# Mutating a minibinder against Immunity protein 50

The target, Immunity protein 50: MGECDWSAELANPETLRDVLGSPPPPLTDYHLESVLVDEREASVTLRFSDFAVPAGAADLWQERGHNAVGFVLVCVGVRNFAVDTWSGWPTTVADLGAGAVVLAGQDKRVSFETDEIRAHPPVGMLWSRAE

The starting binder, 72 residues long: MKIRRIRIESSELSEFIKLVRETGLPFTIEFISFPDGRPLVTFTFEGSSIPDELDLDDVEGDDTVEIEIIIR

Structure prediction before any mutation:
Amino acid sequence: MGECDWSAELANPETLRDVLGSPPPPLTDYHLESVLVDEREASVTLRFSDFAVPAGAADLWQERGHNAVGFVLVCVGVRNFAVDTWSGWPTTVADLGAGAVVLAGQDKRVSFETDEIRAHPPVGMLWSRAE
Amino acid sequence: MKIRRIRIESSELSEFIKLVRETGLPFTIEFISFPDGRPLVTFTFEGSSIPDELDLDDVEGDDTVEIEIIIR
């Protein structure tokens, strides 16, 4: 089975590829920290993170002491937002394509249709440090 | 600002969202998973009080989810 490049579904894939790699790691490698739904704006904002420094940003983030990465996907023109359940278990399904998003795992499933997915530039983060 | 926390059956989450939509009030939802895996669902409203139909009793048990209702 060939490797799927989920970033190809973004309006601006190079924003993530320049930092995370080309292709980026699968979305299921990241923690899904939040799903923010604004039905008035027809938008969903997805926040992902990982306790790792991507190779593309190591020098800048070492200067600031960052030890983790976060990034945001903003989905617009959202329709038919549906949630079955929500849990803290890992995300094991992350399908982007054909104008749809499905994020699922044990005891969680979120789905919606979207016109466009755009990434914000990944940011370095500082998680727990030994002192 | 007012904050109400309740705990409901996980299986009731989709029905709870339906109740929130039926209020007709503007709101946002945020589904949160903290680093330790604890789940939270936050509803933020503009208003002065929590609608009566959302003021549910807490449920005890293993298959529950925490709801946070914020009035701004």

The site centred on a target strand running from Leu32 to Asp38, the charged Glu39 and Arg40 just beyond it, and a neighbouring stretch from Phe81 to Gly88. The binder's second strand paired with the target strand through backbone hydrogen bonds, while its first helix and third strand added side-chain contacts. All structures and binding effects described here came from computation, not measurement.

Each step mutated the incumbent, the best design up to that point.

## Step 1: Arg21→Leu + Ser33→Tyr

Binder Arg21, on the helix, formed a salt bridge with target Glu39 and bonded to the target backbone at Phe81. Binder Ser33 paired with the backbone of target Glu33. Computed binding went down sharply, and the starting design stayed.

Leu21 lay against target Phe81 and Tyr33 against target Gly88, but the pose had shifted: target Val37 now paired with binder Phe27 instead of Ile29. The lost salt bridge, the bulky tyrosine or both may have unsettled the strand pairing.

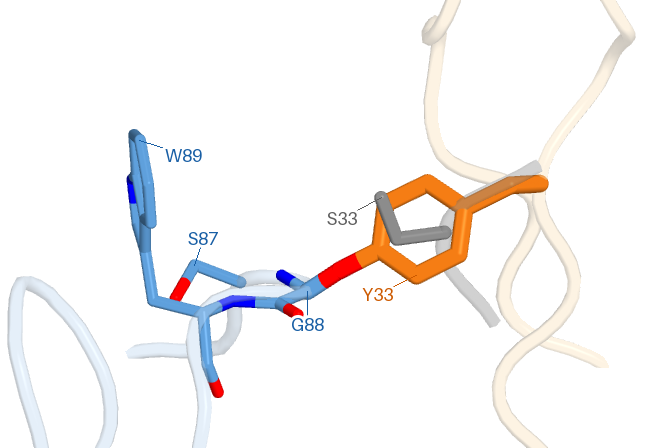
Ser33→Tyr near target Ser87, Gly88 and Trp89, with the old binder laid onto the new pose (old side chain gray, new orange, target blue). In every panel, a dashed line is a polar contact in that particular model; a bond that most other predictions lack is treated as absent in the text.

## Step 2: Ile29→Met + Leu40→Lys

Binder Ile29 paired with the backbone of target Val37, and Leu40, on the third strand, grazed target Trp86. The variant scored above the start and became the incumbent.

Met29 kept the pairing and also packed against target Val37 and Phe81, while Lys40 remained marginal. A longer, flexible side chain probably reached this hydrophobic patch better, though neither mutation was tested alone.

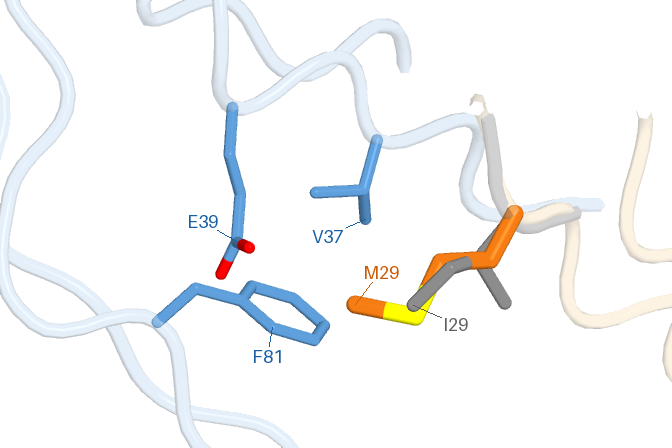
Ile29→Met with target Val37, Glu39 and Phe81.

## Step 3: Ser33→Ile + Phe45→Leu

Binder Ser33 made backbone hydrogen bonds to target His31 and Glu33; Phe45, on the third strand, had no lasting contact. Predicted affinity rose, and both mutations were kept.

Ile33 lost the bond to target His31, stayed paired with Glu33 and nestled against target Trp86, Gly88 and Lys108. Binder Pro39 also reached that tryptophan. The added nonpolar packing is the likeliest explanation, although Leu45 could have acted through the fold.

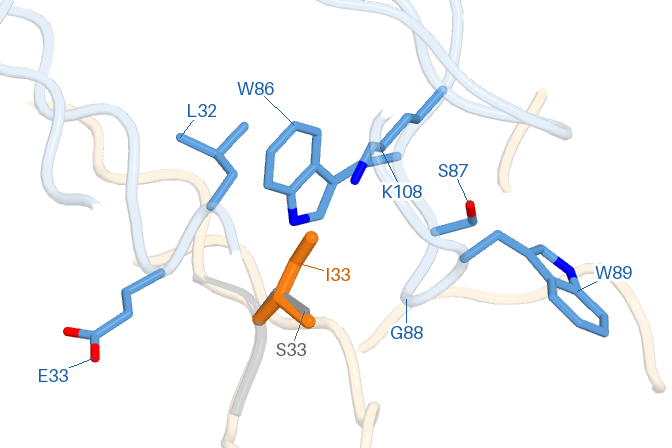
Ser33→Ile among target residues including Glu33, Trp86, Gly88 and Lys108.

## Step 4: Ile17→Val + Phe27→Lys + Ile32→Met

In the binder, Ile17 brushed target Val83, Phe27 brushed target Asp38 and Glu39, and the Ile32 backbone bonded to target Trp86. By the model, this variant was less likely to bind, and it was dropped.

Val17 packed against target Val83, Lys27 paired with the backbone of target Glu39, and Met32 kept its bond. However, binder Leu13, Phe31 and Ile33 lost touch with target Val83, Val37 and Lys108, respectively, which may have outweighed the gains.

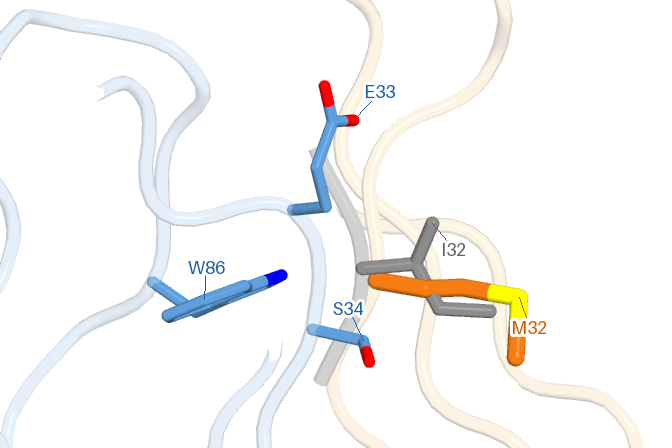
Ile32→Met beside target Glu33, Ser34 and Trp86.

## Step 5: Glu9→Pro + Phe27→Lys

Glu9, on the binder's first strand, had no regular target partner, and Phe27 only skimmed target Asp38 and Glu39. The pair scored below the incumbent.

Lys27 again paired with target Glu39, and again binder Leu13 and Phe31 came off target Val83 and Val37. The repeat casts suspicion on the shared lysine, though proline could also have strained its strand.

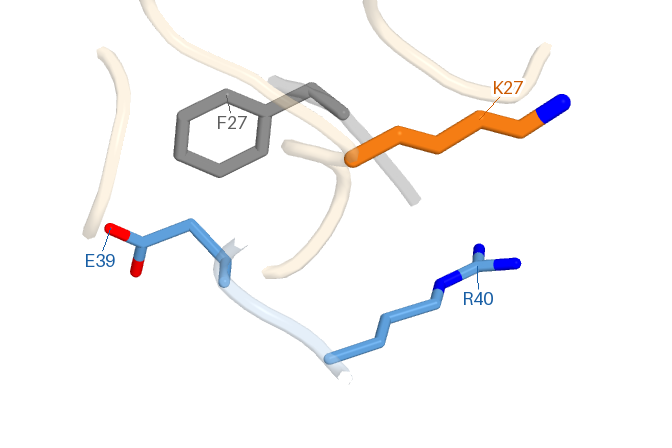
Phe27→Lys beside target Glu39 and Arg40.

## Step 6: Met1→Gly + Ser10→Asn + Asp63→Asn

Binder Met1 made no steady contact. Ser10, on the helix, lightly touched target Asp84, Thr85 and Trp86, and loop residue Asp63 had no steady partner. Computed binding went up, and all three mutations were carried forward.

Asn10 rested on target Thr85 and hydrogen-bonded to the backbone of target Trp86. Binder Leu13 also gained contact with that threonine, while Asn63 just reached target Asp107. The longer amide at position 10 plausibly helped, but its share was not isolated.

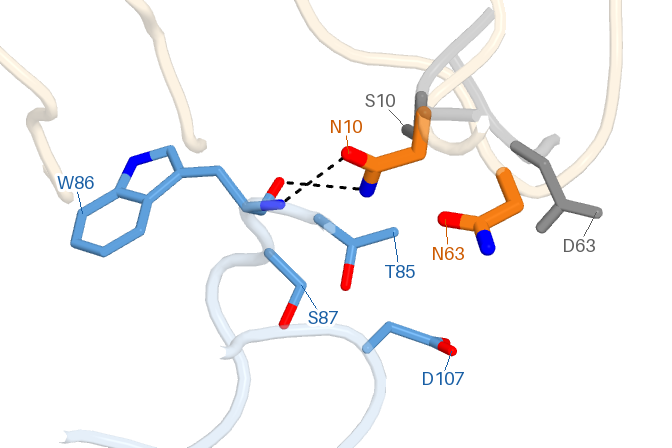
Ser10→Asn and Asp63→Asn with target Thr85, Trp86, Ser87 and Asp107.

## Step 7: Ile33→Val + Pro39→Asn

Binder Ile33 packed against target Trp86, Gly88 and Lys108, and binder Pro39 against target Trp86 and Ser87. Predicted affinity held roughly level, so the incumbent stayed.

The shorter Val33 lost only target Lys108. Asn39 retained proline's contacts and added a hydrogen bond to the backbone of target Trp86. A small loss and gain may have cancelled.

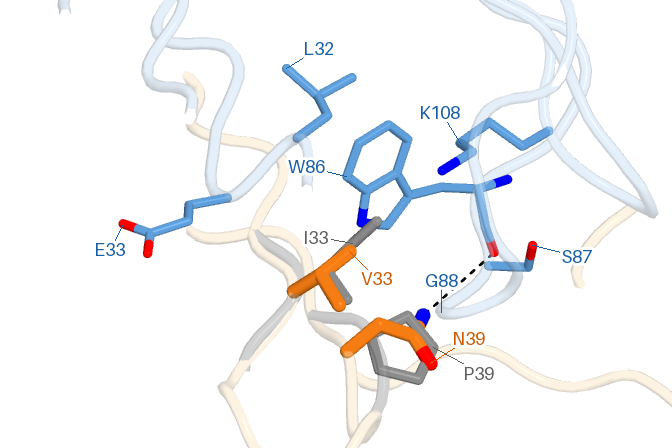
Ile33→Val and Pro39→Asn near target Glu33, Trp86, Ser87, Gly88 and Lys108.

## Step 8: Phe31→Glu + Asn63→Leu

Binder Phe31 sat in a pocket formed by target Val35, Val37, Phe81, Val83 and Trp86; binder Asn63 grazed target Asp107. The variant scored far below the incumbent.

Glu31 gained a salt bridge to target Lys108 and a hydrogen bond to target Trp86, but packed against only the tryptophan. Leu63 had no steady contact. The new polar bonds probably could not repay the cost of vacating a hydrophobic pocket.

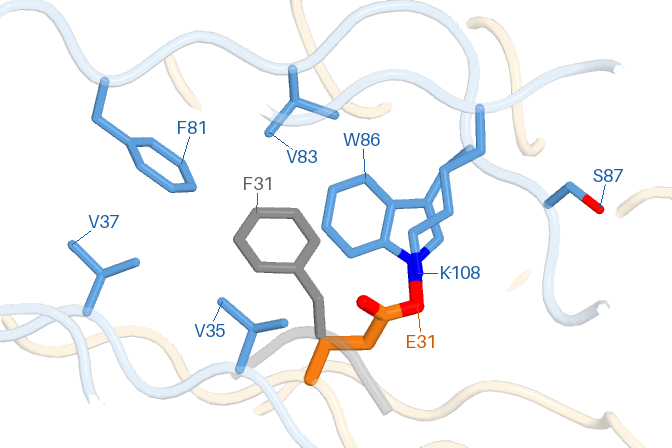
Phe31→Glu among target Val35, Val37, Phe81, Val83, Trp86 and Lys108.

## Step 9: Met29→Ser + Glu30→Ala + Phe31→Leu

Binder Met29 and Phe31 shared target Val37 and Phe81, while Glu30 between them bonded to target Ser34 and leaned on Leu36. Predicted affinity fell steeply.

No reliable pose emerged, so the new contacts could not be read. Shrinking three consecutive side chains presumably left the paired strand with too little support.

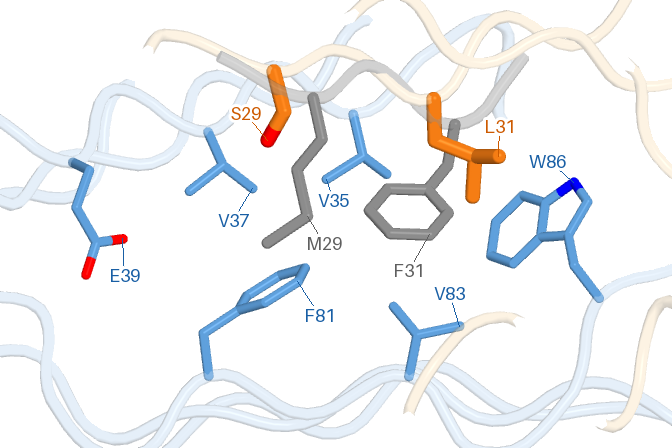
Phe31→Leu and Met29→Ser with target Val35, Val37, Glu39, Phe81, Val83 and Trp86.

## Step 10: Glu30→Ala + Phe31→Tyr

Binder Glu30 engaged target Ser34 and Leu36, and binder Phe31 occupied the pocket. Computed binding went down.

Ala30 lost the hydrogen bond and hardly reached the target, whereas Tyr31 kept all of phenylalanine's contacts. The cost could have come from trimming glutamate or from placing a hydroxyl in nonpolar surroundings.

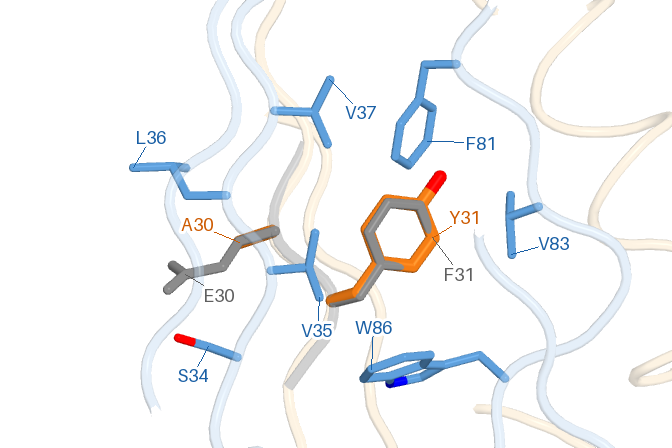
Phe31→Tyr and Glu30→Ala with target Ser34 to Val37, Phe81, Val83 and Trp86.

## Step 11: Met29→Leu + Phe31→Trp

Binder Met29 covered target Val37 and Phe81, next to the ring of binder Phe31 in the pocket. The model made this variant much less likely to bind.

Leu29 no longer reached target Phe81, and Trp31 lost target Val37. Binder Leu13 and Thr28 also came off target Thr85 and Asp38. A branched side chain beside a larger ring apparently fitted poorly, although both were hydrophobic.

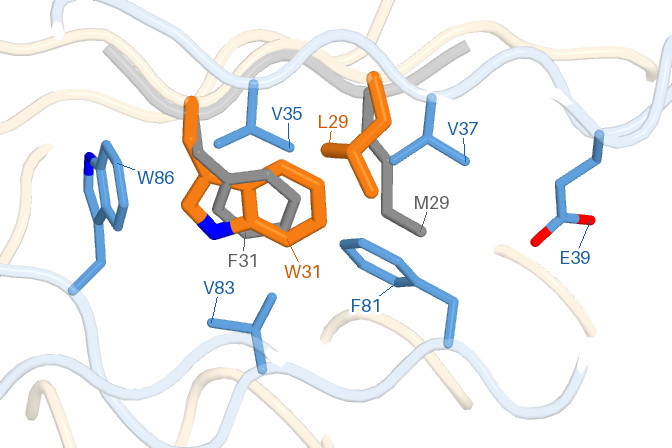
Phe31→Trp and Met29→Leu with target Val35, Val37, Glu39, Phe81, Val83 and Trp86.

## Step 12: Leu13→Gln + Phe27→Gln

From the binder's helix, Leu13 pressed on target Val83 and Thr85; binder Phe27 lay at the fringe by target Asp38 and Glu39. Computed binding went down a long way.

The binder could not be placed with confidence. Two polar replacements may have weakened the interface or the binder's own core, but there were no contacts to settle which.

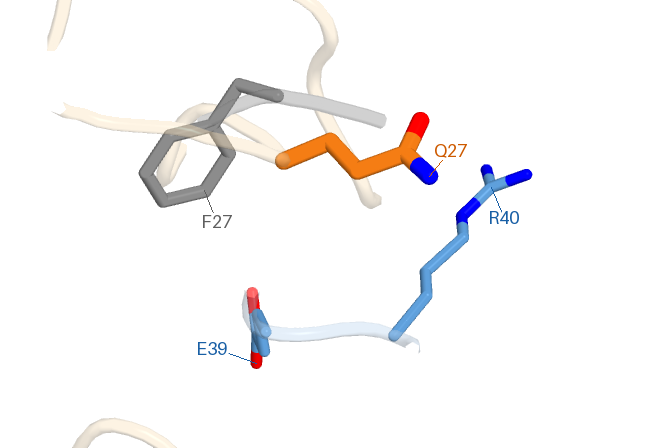
Phe27→Gln with target Glu39 and Arg40.

## Step 13: Glu30→Asp + Glu46→Ala

Binder Glu30 bonded to target Ser34, and Glu46, on the third strand, formed a salt bridge with target Arg40. The variant scored about level with the incumbent, which stayed.

Both interactions disappeared, though Asp30 still touched target Leu36 and binder Met29 picked up target Glu39. Neither polar link appeared essential, perhaps because water competes for such surface bonds.

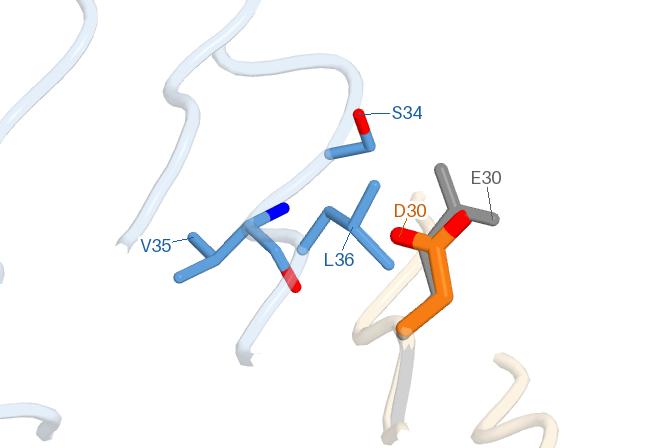
Glu30→Asp beside target Ser34, Val35 and Leu36.

## Step 14: Leu19→Arg + Asp57→Pro

Neither Leu19, on the binder's helix, nor Asp57, in a loop, had a persistent target contact. Predicted affinity was essentially unchanged, and the mutations were not kept.

Arg19 and Pro57 also stayed out of the interface, which probably explains the indifference.

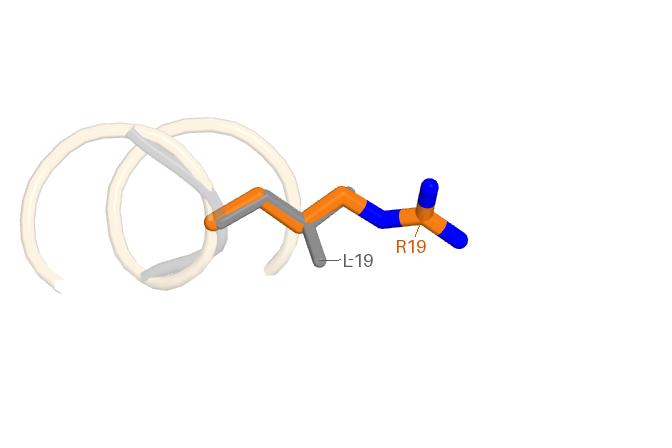
Leu19→Arg, with no target residue near enough to draw.

## Step 15: Glu30→Ser + Phe31→Tyr + Glu46→Phe

In the binder, Glu30 contacted target Ser34 and Leu36, Phe31 filled the pocket, and Glu46 bridged to target Arg40. Predicted affinity fell heavily.

Ser30 made only glancing contact, Tyr31 retained the pocket contacts, and Phe46 lay against target Arg40. As in step 10, a small residue at 30 accompanied tyrosine at 31. The larger drop might reflect serine or the new ring at 46, since losing the salt bridge was tolerated in step 13.

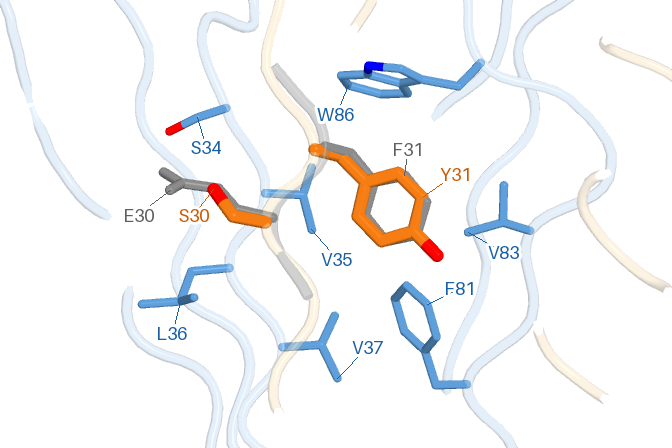
Phe31→Tyr and Glu30→Ser with target Ser34 to Val37, Phe81, Val83 and Trp86.

## Step 16: Leu19→Arg + Ile32→Met

Binder Leu19 was outside the interface, and Ile32 held target Trp86 through its backbone. By the model, binding was about as likely as before, and the incumbent stood.

Arg19 found no partner and Met32 kept the bond, as expected of a main-chain interaction. Binder Glu30 lost target Ser34 and binder Ile33 lost its backbone pairing, without evident cost. This makes Met32 a less likely culprit in step 4.

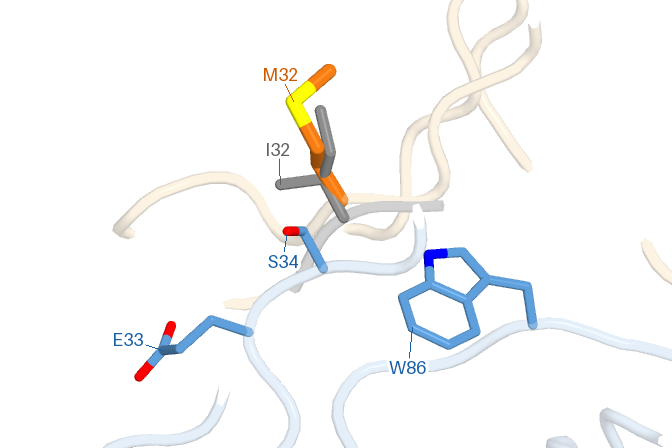
Ile32→Met with target Glu33, Ser34 and Trp86.

## Step 17: Phe31→Trp + Pro39→Thr + Lys40→Met

All three binder residues met target Trp86: Phe31 and Pro39 by packing, Lys40 by now through a backbone hydrogen bond. The triple mutant scored below the incumbent.

Trp31 reached target Val110 but again lost Val37. Thr39 bonded to target Trp86, Met40 lost contact, and binder Asn10 and Leu13 left target Thr85. With step 11, this suggests that the larger ring disturbed the helix contacts, though tryptophan was never tried alone.

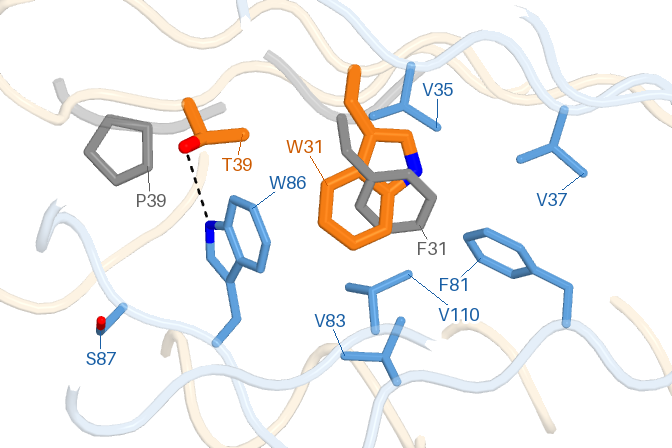
Phe31→Trp and Pro39→Thr among target residues including Val37, Trp86, Ser87 and Val110.

## Step 18: Arg21→Lys + Ile33→Glu + Glu46→Lys

Binder Arg21 and Glu46 formed salt bridges with target Glu39 and Arg40, and binder Ile33 packed against target Trp86, Gly88 and Lys108. Computed binding went down.

Lys21 preserved its bridge. The new glutamate at 33 made another with target Lys108, but both it and binder Val41 lost target Trp86. Lys46 put a positive charge beside target Arg40. Repulsion and lost packing are both plausible causes.

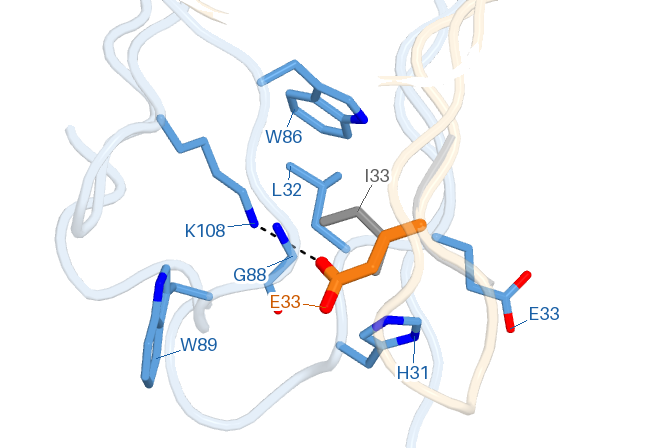
Binder Ile33→Glu near target His31, Glu33, Trp86, Gly88 and Lys108.

## Step 19: Phe31→His + Ile32→Tyr

Binder Phe31 spanned the pocket from target Val35 to Trp86, and the backbone of binder Ile32 bonded to that tryptophan. Predicted affinity fell.

Tyr32 kept the bond. Binder His31 held target Phe81, Val83 and Trp86 but stopped packing against Val35 and Val37. A smaller, more polar ring probably filled the pocket less well.

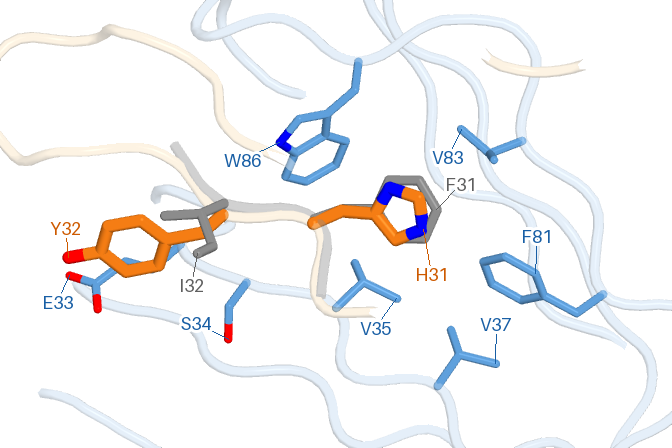
Phe31→His and Ile32→Tyr among target residues including Val35, Val37, Phe81, Val83 and Trp86.

## The final design and what the target favors

The best design was the incumbent from step 6: GKIRRIRIENSELSEFIKLVRETGLPFTMEFIIFPDGRPKVTFTLEGSSIPDELDLDDVEGDNTVEIEIIIR

It carried Met1→Gly + Ser10→Asn + Ile29→Met + Ser33→Ile + Leu40→Lys + Phe45→Leu + Asp63→Asn. It scored far above the start, with a confidently predicted interface.

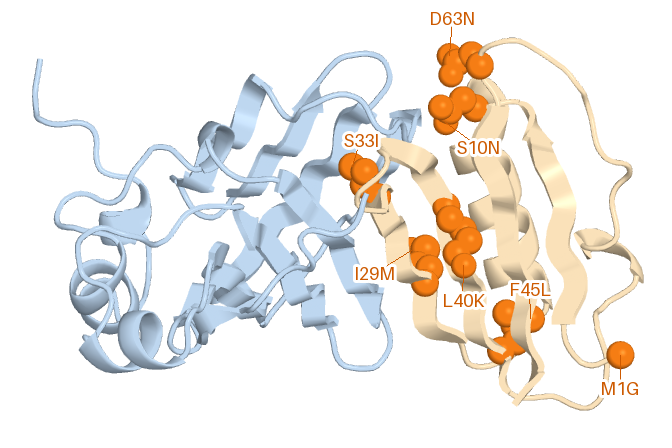
The final complex, target pale blue and binder pale orange, with side chains that differ from the start as orange spheres.

The predictions favor a binder strand whose positions 29, 31 and 33 pair with target Val37, Val35 and Glu33 and carry well-fitted hydrophobic side chains. That means flexible methionine at 29 to reach target Phe81, phenylalanine at 31 in the pocket, and isoleucine or perhaps valine at 33 against target Trp86. Every variant that replaced Phe31 scored lower, although each carried other mutations too.

Around that strand, the favored binder has leucine at 13 on target Val83 and Thr85, a hydrogen-bonding amide at 10, a positive charge at 21 facing target Glu39, and residues 39 to 41 gathered around target Trp86. Binder positions 19, 32, 39 and 57 allow some change, and aspartate at 30 with alanine at 46 appears acceptable.

The predictions argue against polar or oversized residues at binder position 31, very small ones at 30, polar replacements at 13 and 27, and a positive charge beside target Arg40. Above all, they disfavor giving up fitted hydrophobic packing for an extra hydrogen bond or salt bridge.